Side-chain changes in an antibody against nucleoid-associated protein A2478_02985

A tryptophan in a loop is the most distinctive residue of this site on the bacterial nucleoid-associated protein A2478_02985. Beside it lies a helical surface rich in charged side chains. The binder was an antibody Fv, numbered here sequentially along each chain. All structures and binding effects were computed, and none was measured.

Target sequence: MFNKLKNFKELRDQAKQLQSQLSTETAEGSGAWGKVKVIMNGNQEVQSVIIEPEMLADKEKLEGALKEAINDAIKKIQRIMAMKMQQGGFSLPGM

Starting antibody: VH: EVQLVESGGGLVQPGGSLRLSCAASGFTFSLYEMHWVRQAPGKGLEWVASIILWNGKTYYADSVKGRFTISADTSKNTAYLQMNSLRAEDTAVYYCARGSEESTFYILYWGQGTLVTVSS VL: DIQMTQSPSSLSASVGDRVTITCRASQSVDSYLAWYQQKPGKAPKLLIYSAWYPPSGVPSRFSGSRSGTDFTLTISSLQPEDFATYYCQQAYSYPYTFGQGTKVEIK

Structure prediction before any mutation:
Amino acid sequence: MFNKLKNFKELRDQAKQLQSQLSTETAEGSGAWGKVKVIMNGNQEVQSVIIEPEMLADKEKLEGALKEAINDAIKKIQRIMAMKMQQGGFSLPGM
Amino acid sequence: EVQLVESGGGLVQPGGSLRLSCAASGFTFSLYEMHWVRQAPGKGLEWVASIILWNGKTYYADSVKGRFTISADTSKNTAYLQMNSLRAEDTAVYYCARGSEESTFYILYWGQGTLVTVSS
Amino acid sequence: DIQMTQSPSSLSASVGDRVTITCRASQSVDSYLAWYQQKPGKAPKLLIYSAWYPPSGVPSRFSGSRSGTDFTLTISSLQPEDFATYYCQQAYSYPYTFGQGTKVEIK
């Protein structure tokens, strides 16, 4: 019983360390050839959204560019995570 | 400068096999997606296969599933297309291609192509 | 699979003409649509991505538009170097699919 509780604490502490490491990794997703940018961290938290003013003139184009930028950012973050795991960094349980 | 150089094309009989290679340079290979796109003589473009180099996921056109295998060796910066059970309709120029850095959904760089002829 | 249907299959036009090529997706592809230019004996070149946007280095006479599942490539003033075949391609989902192509001939 005590060994199981100790193992849960160690696992939780490792997960917290990984979350902190992931918060320092960032990637920039792009839409509309960089006219819409989304900066995302390794925990997939959006850090900033940058929209060039001309994109505000057309709602459909802006919505499409924003979706593309978000999905591009997610893909780039997944790539960073895969590279860090290949370099022998710590990994999340279940990853 | 990004360069993609295909090799391994040639004449092969129906039922035969070929392995195409795509030697890549000028970029960090493992960060990208690689694609094979073919074009039969006088015909349009047909997507064949893709590999996501950083996670190893692969995707295939229905016309080639079970016969073709896309793979890569990241230590050699080379993608491959293993083509088995070749048919006359597989006769085409085969291009390798790389996704865009600016937008990861779109193909930006193409090789020169290598001709595969499947004929008796 | 998402089918991409281009029209026309070919056209002839004079230098300076406005040329329009259409591509229809069999289902929604959102704005994940690219246009490629291919000259004889050459690999395709990305001309438009995200339905509307030319990448760096593409002349401003090339533009794209979208209305639902209908997509249009426009060449505002055709030049002699625009003799080529043009393909649309959806990048929404695997398997990726191309239109059958539109051959543009200069008179």
């Amino acid at each position: 019983m005590f060994n199981k509780l100790k193992n849960f604490k160690e696992l939780r502490d490792q997960a917290k360390q990984l979350q902190s490491q992931l918060s320092t990794e960032t990637a920039e997703g792009s839409g509309a050839w960089g006219k819409v940018k989304v900066i995302m961290n390794g925990n997939q938290e959006v850090q900033s959204v940058i929209i060039e003013p001309e994109m505000l003139a057309d709602k459909e184009k802006l919505e499409g560019a924003l979706k593309e930028a978000i999905n591009d950012a997610i893909k780039k973050i997944q790539r960073i995570m895969a590279m860090k795991m290949q370099q022998g960094g710590f990994s999340l349980p279940g990853m | 400068e990004v360069q993609l150089v295909e090799s391994g094309g040639g004449l092969v009989q129906p039922g035969g096999s070929l392995r195409l290679s795509c030697a890549a340079s000028g970029f960090t290979f493992s960060l990208y997606e690689m694609h094979w796109v073919r074009q039969a003589p006088g015909k349009g473009l047909e997507w064949v296969a893709s590999i996501i180099l950083w996670n190893g996921k692969t995707y295939y056109a229905d016309s080639v599933k079970g016969r073709f295998t896309i793979s890569a060796d990241t230590s050699k910066n080379t993608a491959y297309l293993q083509m088995n059970s070749l048919r006359a309709e597989d006769t085409a120029v085969y291009y390798c291609a790389r996704g865009s850095e600016e937008s990861t959904f779109y193909i930006l760089y193409w090789g020169q192509g290598t001709l595969v002829t499947v004929s008796s | 699979d998402i089918q991409m249907t281009q029209s026309p299959s070919s056209l002839s036009a004079s230098v300076g003409d406005r040329v329009t090529i259409t591509c229809r997706a069999s289902q929604s592809v959102d704005s994940y649509l690219a246009w490629y230019q291919q000259k004889p004996g050459k690999a395709p070149k990305l001309l438009i991505y995200s339905a509307w946007y030319p990448p760096s280095g593409v002349p401003s006479r090339f533009s794209g538009s979208r209305s639902g599942t209908d997509f249009t490539l426009t060449i505002s003033s055709l030049q002699p170097e625009d003799f080529a075949t043009y393909y649309c391609q959806q990048a929404y989902s695997y398997p990726y699919t191309f239109g059958q192509g539109t051959k543009v001939e200069i008179k």

At the start, the light chain met the target's Trp33, and heavy-chain CDR-H3 reached from that loop to the helix carrying Glu68, Asp72 and Lys75. Each variant was compared with the baseline, meaning the best design up to that point.

Upon heavy-chain L31Y, in CDR-H1, the complex was predicted to form more readily. Like leucine, tyrosine lay against the target's Arg79 and Met83 and hydrogen-bonded to Arg79 through its backbone. A broad ring may cover these long side chains better, although the contacts themselves showed no gain. This variant became the baseline.

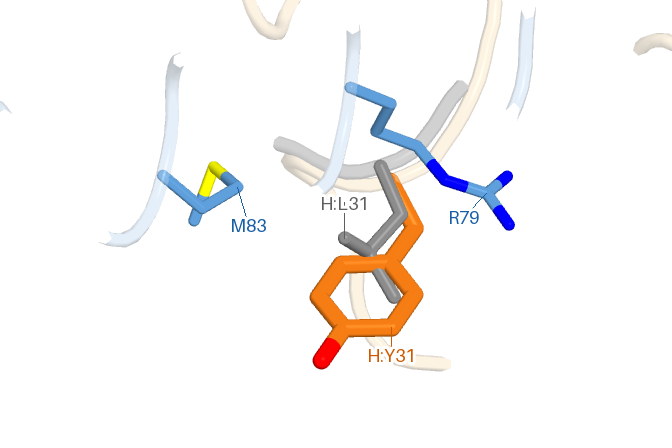
Heavy-chain L31Y beside the target's Arg79 and Met83, with the old side chain gray, the new one orange and target residues blue. These views use one predicted model apiece and draw its polar contacts as dashes; some don't hold up in repeat predictions, and the text doesn't count them.

In terms of predicted binding, heavy-chain S103N, in CDR-H3, was neither a gain nor a loss. Serine had hardly reached the target, whereas asparagine hydrogen-bonded to its Glu68 and the backbone of its Ser30. However, light-chain Arg66 lost a salt bridge to the target's Glu60, perhaps offsetting the benefit. The baseline stood.

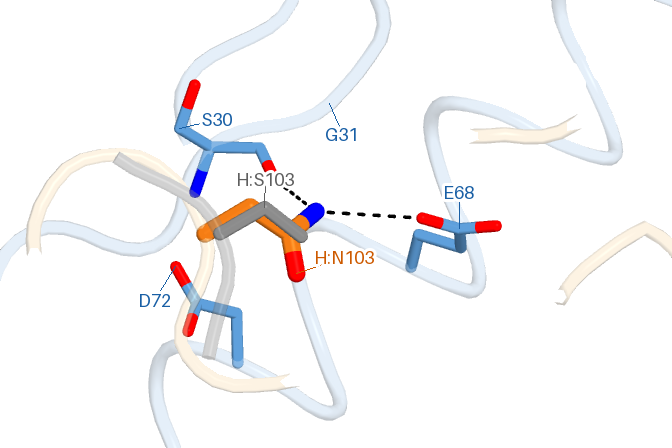
Heavy-chain S103N with the target's Ser30, Gly31, Glu68 and Asp72.

The variant combining light-chain Y32N and S50R, in CDR-L1 and CDR-L2, was predicted to bind far less tightly and was discarded. Tyr32 had rested on the target's Glu68 and hydrogen-bonded to its Asn71, while Ser50 had hydrogen-bonded to Glu68. The new complex could not be modelled reliably, so its contacts were unknown, and neither change could be singled out.

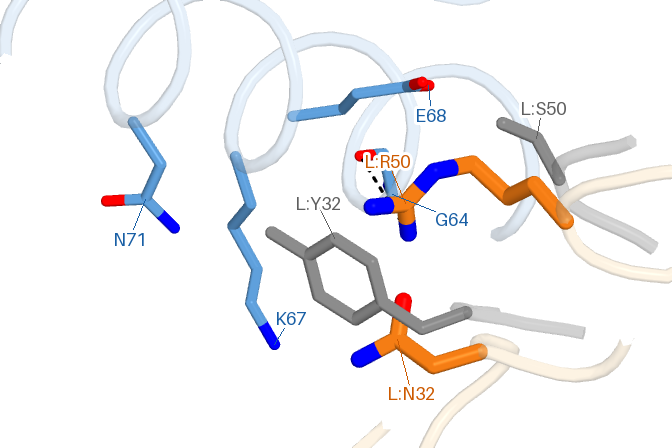
Light-chain Y32N and S50R with the target's Gly64, Lys67, Glu68 and Asn71.

With heavy-chain S103N and light-chain Y53F together, the modelled complex formed more readily. Asn103 made the same hydrogen bonds as before. In CDR-L2, Tyr53 had lain against the target's Ala32, while phenylalanine also reached Met55, Lys61 and Ala65. Dropping the hydroxyl probably suited this largely nonpolar patch. Since S103N alone had been neutral, the gain pointed to Y53F or to the combination, and both changes entered the baseline.

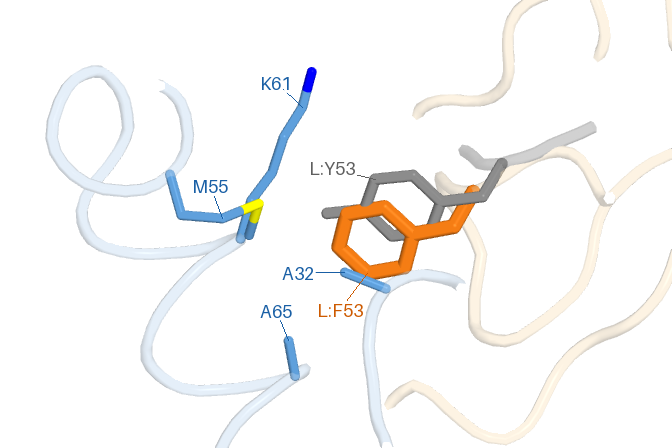
Light-chain Y53F among the target's Ala32, Met55, Lys61 and Ala65.

For expected binding, light-chain P55M, in CDR-L2, was neither an advance nor a setback. Methionine sat against the target's Trp33 as proline had, so a longer nonpolar side chain apparently added little. Proline was retained.

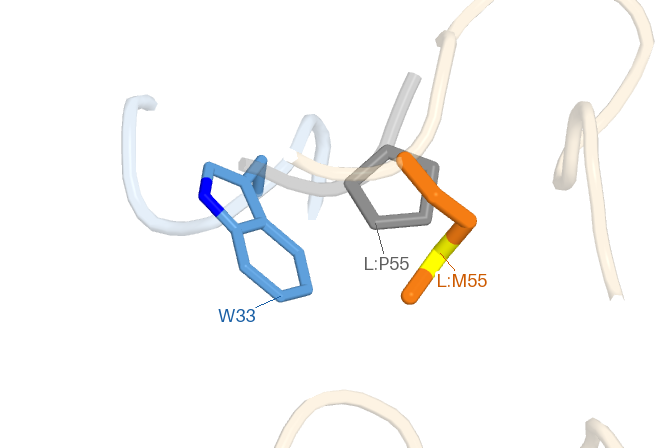
Light-chain P55M next to the target's Trp33.

The light-chain S50Y variant was predicted to bind less tightly and was set aside. Tyrosine traded serine's hydrogen bond to the target's Glu68 for packing against Gly64 and Glu68. Heavy-chain Glu101, Asn103 and Thr104 also lost hydrogen bonds, suggesting that the bulky ring disturbed the fit of CDR-H3.

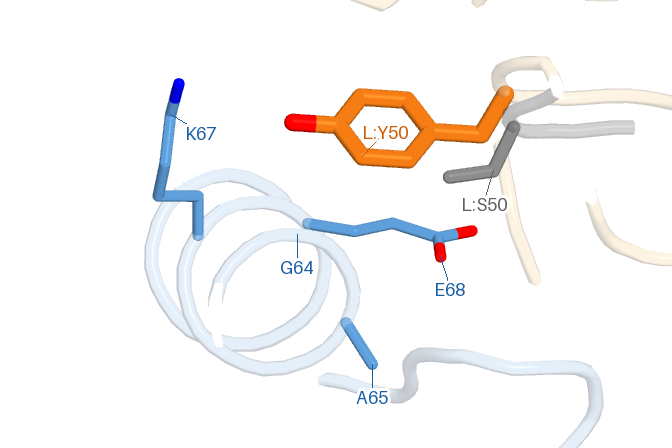
Light-chain S50Y with the target's Gly64, Ala65, Lys67 and Glu68.

Upon light-chain P55R, the computed complex formed more readily. Arginine also lay against the target's Trp33, but now light-chain Leu46 joined it, and the backbones of light-chain Phe53 and Pro54 hydrogen-bonded to that residue. Because methionine had brought no gain, removing proline seemed an insufficient explanation. Arginine's flat, positive tip may have favored the indole through a cation–π interaction. The change was carried forward.

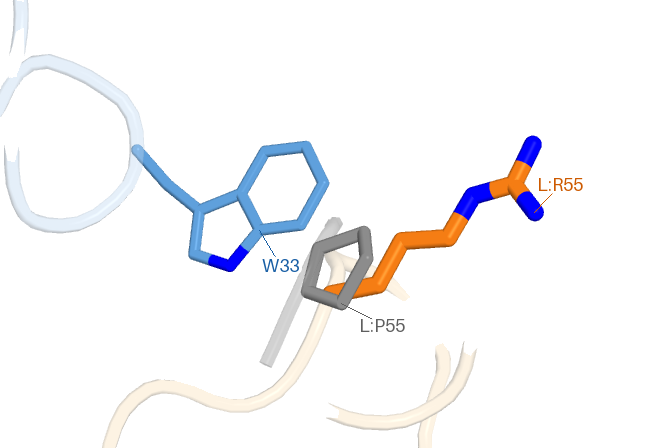
Light-chain P55R next to the target's Trp33.

In predicted binding, heavy-chain L108Y with light-chain Y49F was a step backward. Tyr108, in CDR-H3, packed against the target's Trp33, which leucine had only grazed. Phe49, in the framework, touched the target's Ala32 and Trp33 but lacked tyrosine's hydrogen bond to the Trp33 backbone. Light-chain Leu46 and Phe53 also lost their contacts with Trp33. The added packing apparently did not cover these losses, and neither change was kept.

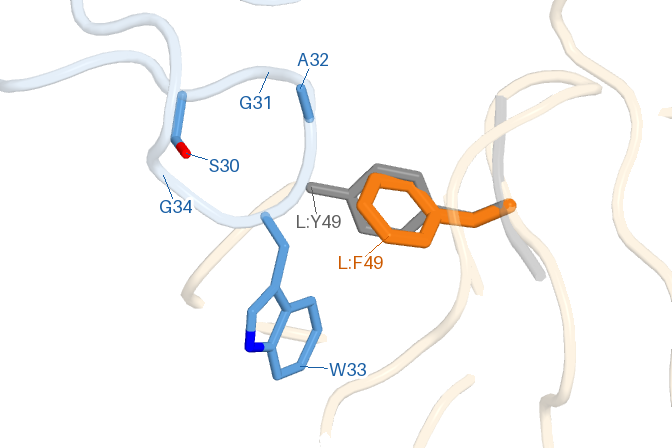
Light-chain Y49F beside the target's loop around Ala32, Trp33 and Gly34.

The heavy-chain N103S variant was expected to bind far less tightly, so asparagine stayed. The shorter serine gave up the hydrogen bonds to the target's Ser30 backbone and Glu68, and heavy-chain Trp54 lost its contacts with Ala82 and Gln86. The opposite change had been neutral earlier, so the value of Asn103 seemed to depend on its surroundings, which now included light-chain Phe53 and Arg55.

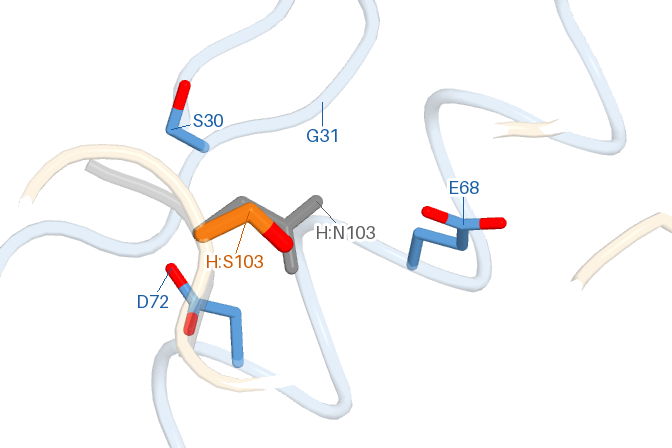
Heavy-chain N103S with the target's Ser30, Gly31, Glu68 and Asp72.

Upon heavy-chain N103R and F105A, both in CDR-H3, the complex was predicted to form far less readily. Arginine only brushed the target's Glu68, despite their opposite charges, and kept neither of asparagine's hydrogen bonds. Phe105 had covered the target's Asn71 and Asp72, but alanine held no lasting contact. Salt bridges elsewhere were also reshuffled. Either change could have been responsible, and both were dropped.

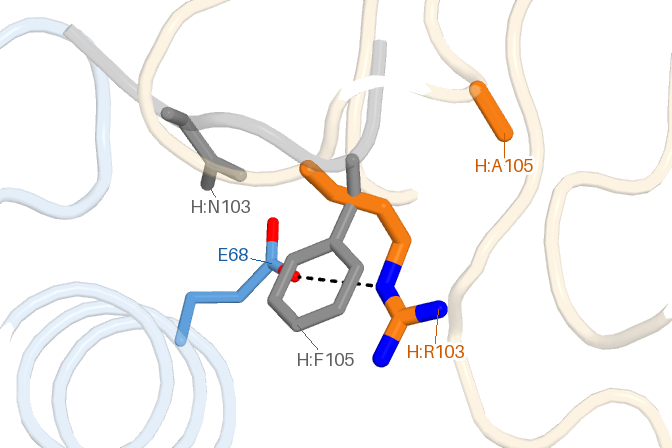
Heavy-chain N103R and F105A near the target's Glu68, with the old binder laid onto the new pose.

In modelled binding, light-chain D30S, in CDR-L1, was neither better nor worse. Aspartate's salt bridge to the target's Lys67 became a hydrogen bond from serine, while light-chain Ser31 and Tyr32 gained contacts with that lysine. These neighbors may have made up for the missing charge. The baseline kept aspartate.

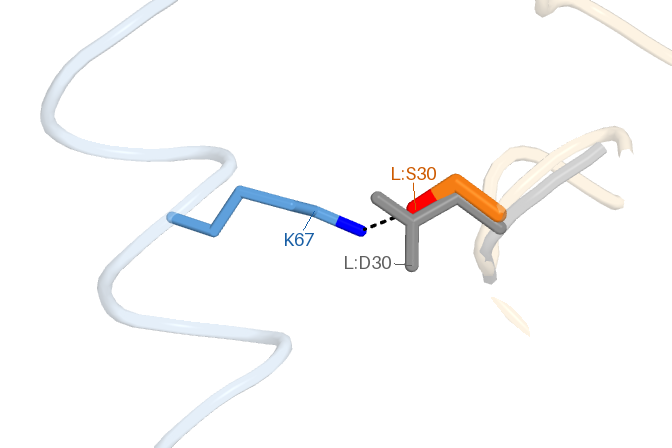
Light-chain D30S beside the target's Lys67.

The heavy-chain T104E variant, altered in CDR-H3, was predicted to bind far less tightly and was rejected. Threonine had packed against the target's Lys75 and Lys76, hydrogen-bonding to Asp72 through its side chain and to Asp72 and Lys75 through its backbone. Glutamate replaced all this with salt bridges to Lys75 and Arg79, while heavy-chain Glu101 lost its own bridge to Arg79. Charge pairing was probably a poor substitute for a close fit, particularly near the acidic Asp72.

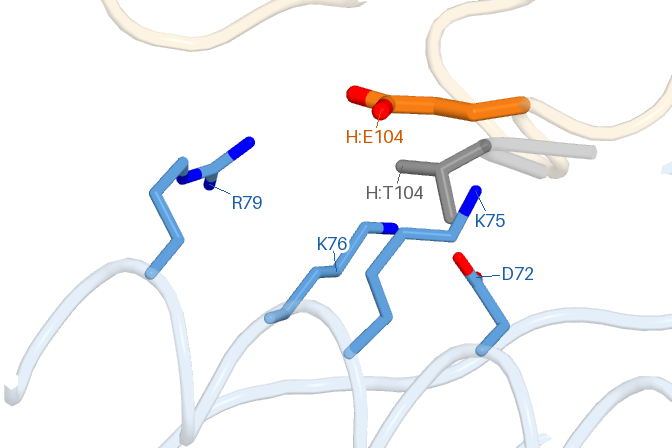
Heavy-chain T104E with the target's Asp72, Lys75, Lys76 and Arg79.

Upon light-chain S50N, the computed complex formed about as readily, and serine remained. Asparagine preserved the hydrogen bond to the target's Glu68, packed against it and added a bond to the Ala32 backbone. Set beside tyrosine, this suggested that a compact hydrogen-bonding residue suits the position, although the extra contacts brought no clear gain.

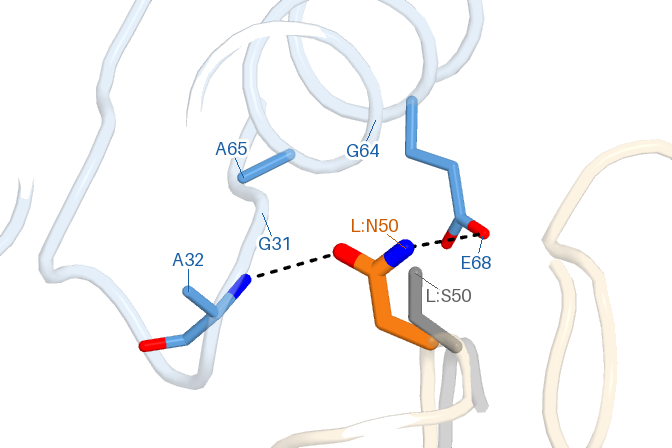
Light-chain S50N with the target's Ala32, Gly64, Ala65 and Glu68.

In terms of predicted binding, light-chain Y49F alone was a step backward and was not adopted. The ring again touched the target's Ala32 and Trp33, but the hydrogen bond to the Trp33 backbone disappeared, as did the packing by light-chain Leu46. This change was therefore costly even without heavy-chain L108Y. Unlike the hydroxyl at light-chain position 53, this one had a bonding partner on the target, which probably explained its value.

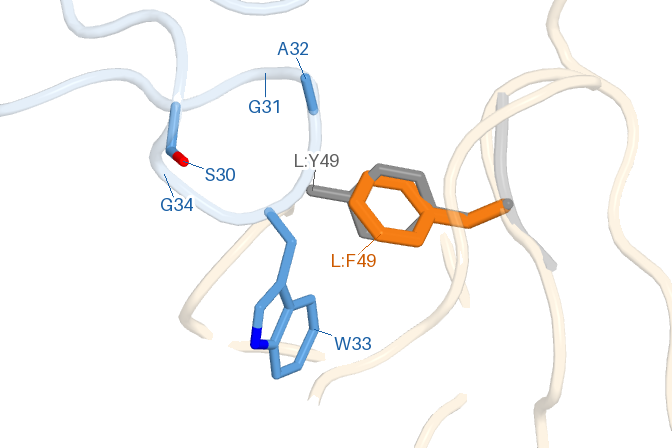
Light-chain Y49F with the target's Ala32, Trp33 and Gly34.

The variant carrying heavy-chain W54L and L108T was expected to bind far less tightly and was discarded. In CDR-H2, Trp54 had spanned the target's Lys75, Gln78, Arg79, Ala82 and Met83, with a backbone hydrogen bond to Gln86. Leucine reached only Arg79 and Met83. Position 108 made scant contact with the target's Trp33 either way. The lost indole surface was the likelier cause, although W54L was never tested alone.

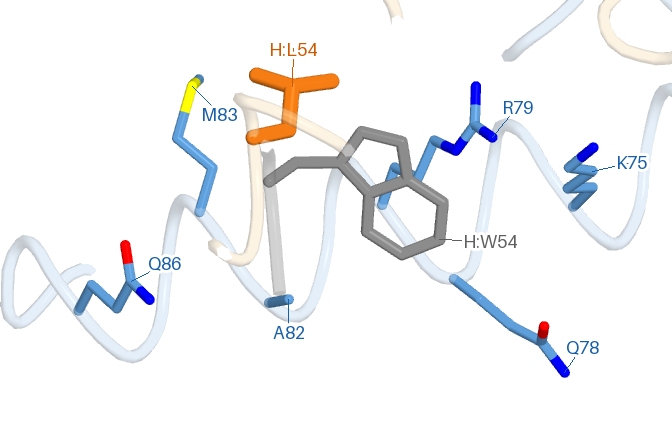
Heavy-chain W54L along the target's helix from Lys75 to Gln86.

The best design overall carried heavy-chain L31Y and S103N with light-chain Y53F and P55R. It was predicted to bind far better than the starting antibody, and its interface was modelled with confidence.

Final antibody: VH: EVQLVESGGGLVQPGGSLRLSCAASGFTFSYYEMHWVRQAPGKGLEWVASIILWNGKTYYADSVKGRFTISADTSKNTAYLQMNSLRAEDTAVYYCARGSEENTFYILYWGQGTLVTVSS VL: DIQMTQSPSSLSASVGDRVTITCRASQSVDSYLAWYQQKPGKAPKLLIYSAWFPRSGVPSRFSGSRSGTDFTLTISSLQPEDFATYYCQQAYSYPYTFGQGTKVEIK

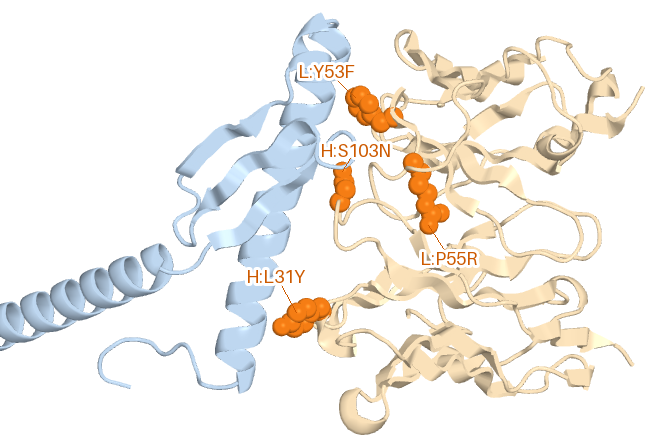
The whole final complex, with the target pale blue, the binder pale orange and the side chains that differ from the start as orange spheres.

Around the target's Trp33, the predictions favor arginine at light-chain 55, tyrosine at light-chain 49 to bond to the loop backbone, and probably phenylalanine at light-chain 53 for the adjoining nonpolar patch. At the target's Glu68 and Asp72, they favor compact, neutral hydrogen-bonding residues: serine or asparagine at light-chain 50, asparagine at heavy-chain 103 and threonine at heavy-chain 104. Over the target's Arg79 and Met83, they favor broad rings, with tyrosine at heavy-chain 31 and probably tryptophan at heavy-chain 54.

Light-chain Tyr32 and heavy-chain Phe105 also seem worth keeping, though each was changed only in a pair, while light-chain 30 tolerates the loss of its charge. The predictions argue against a bulky ring at light-chain 50, removing the hydroxyl at light-chain 49, shortening heavy-chain Asn103 in the final setting, and trading the close fit of heavy-chain Thr104 for salt bridges.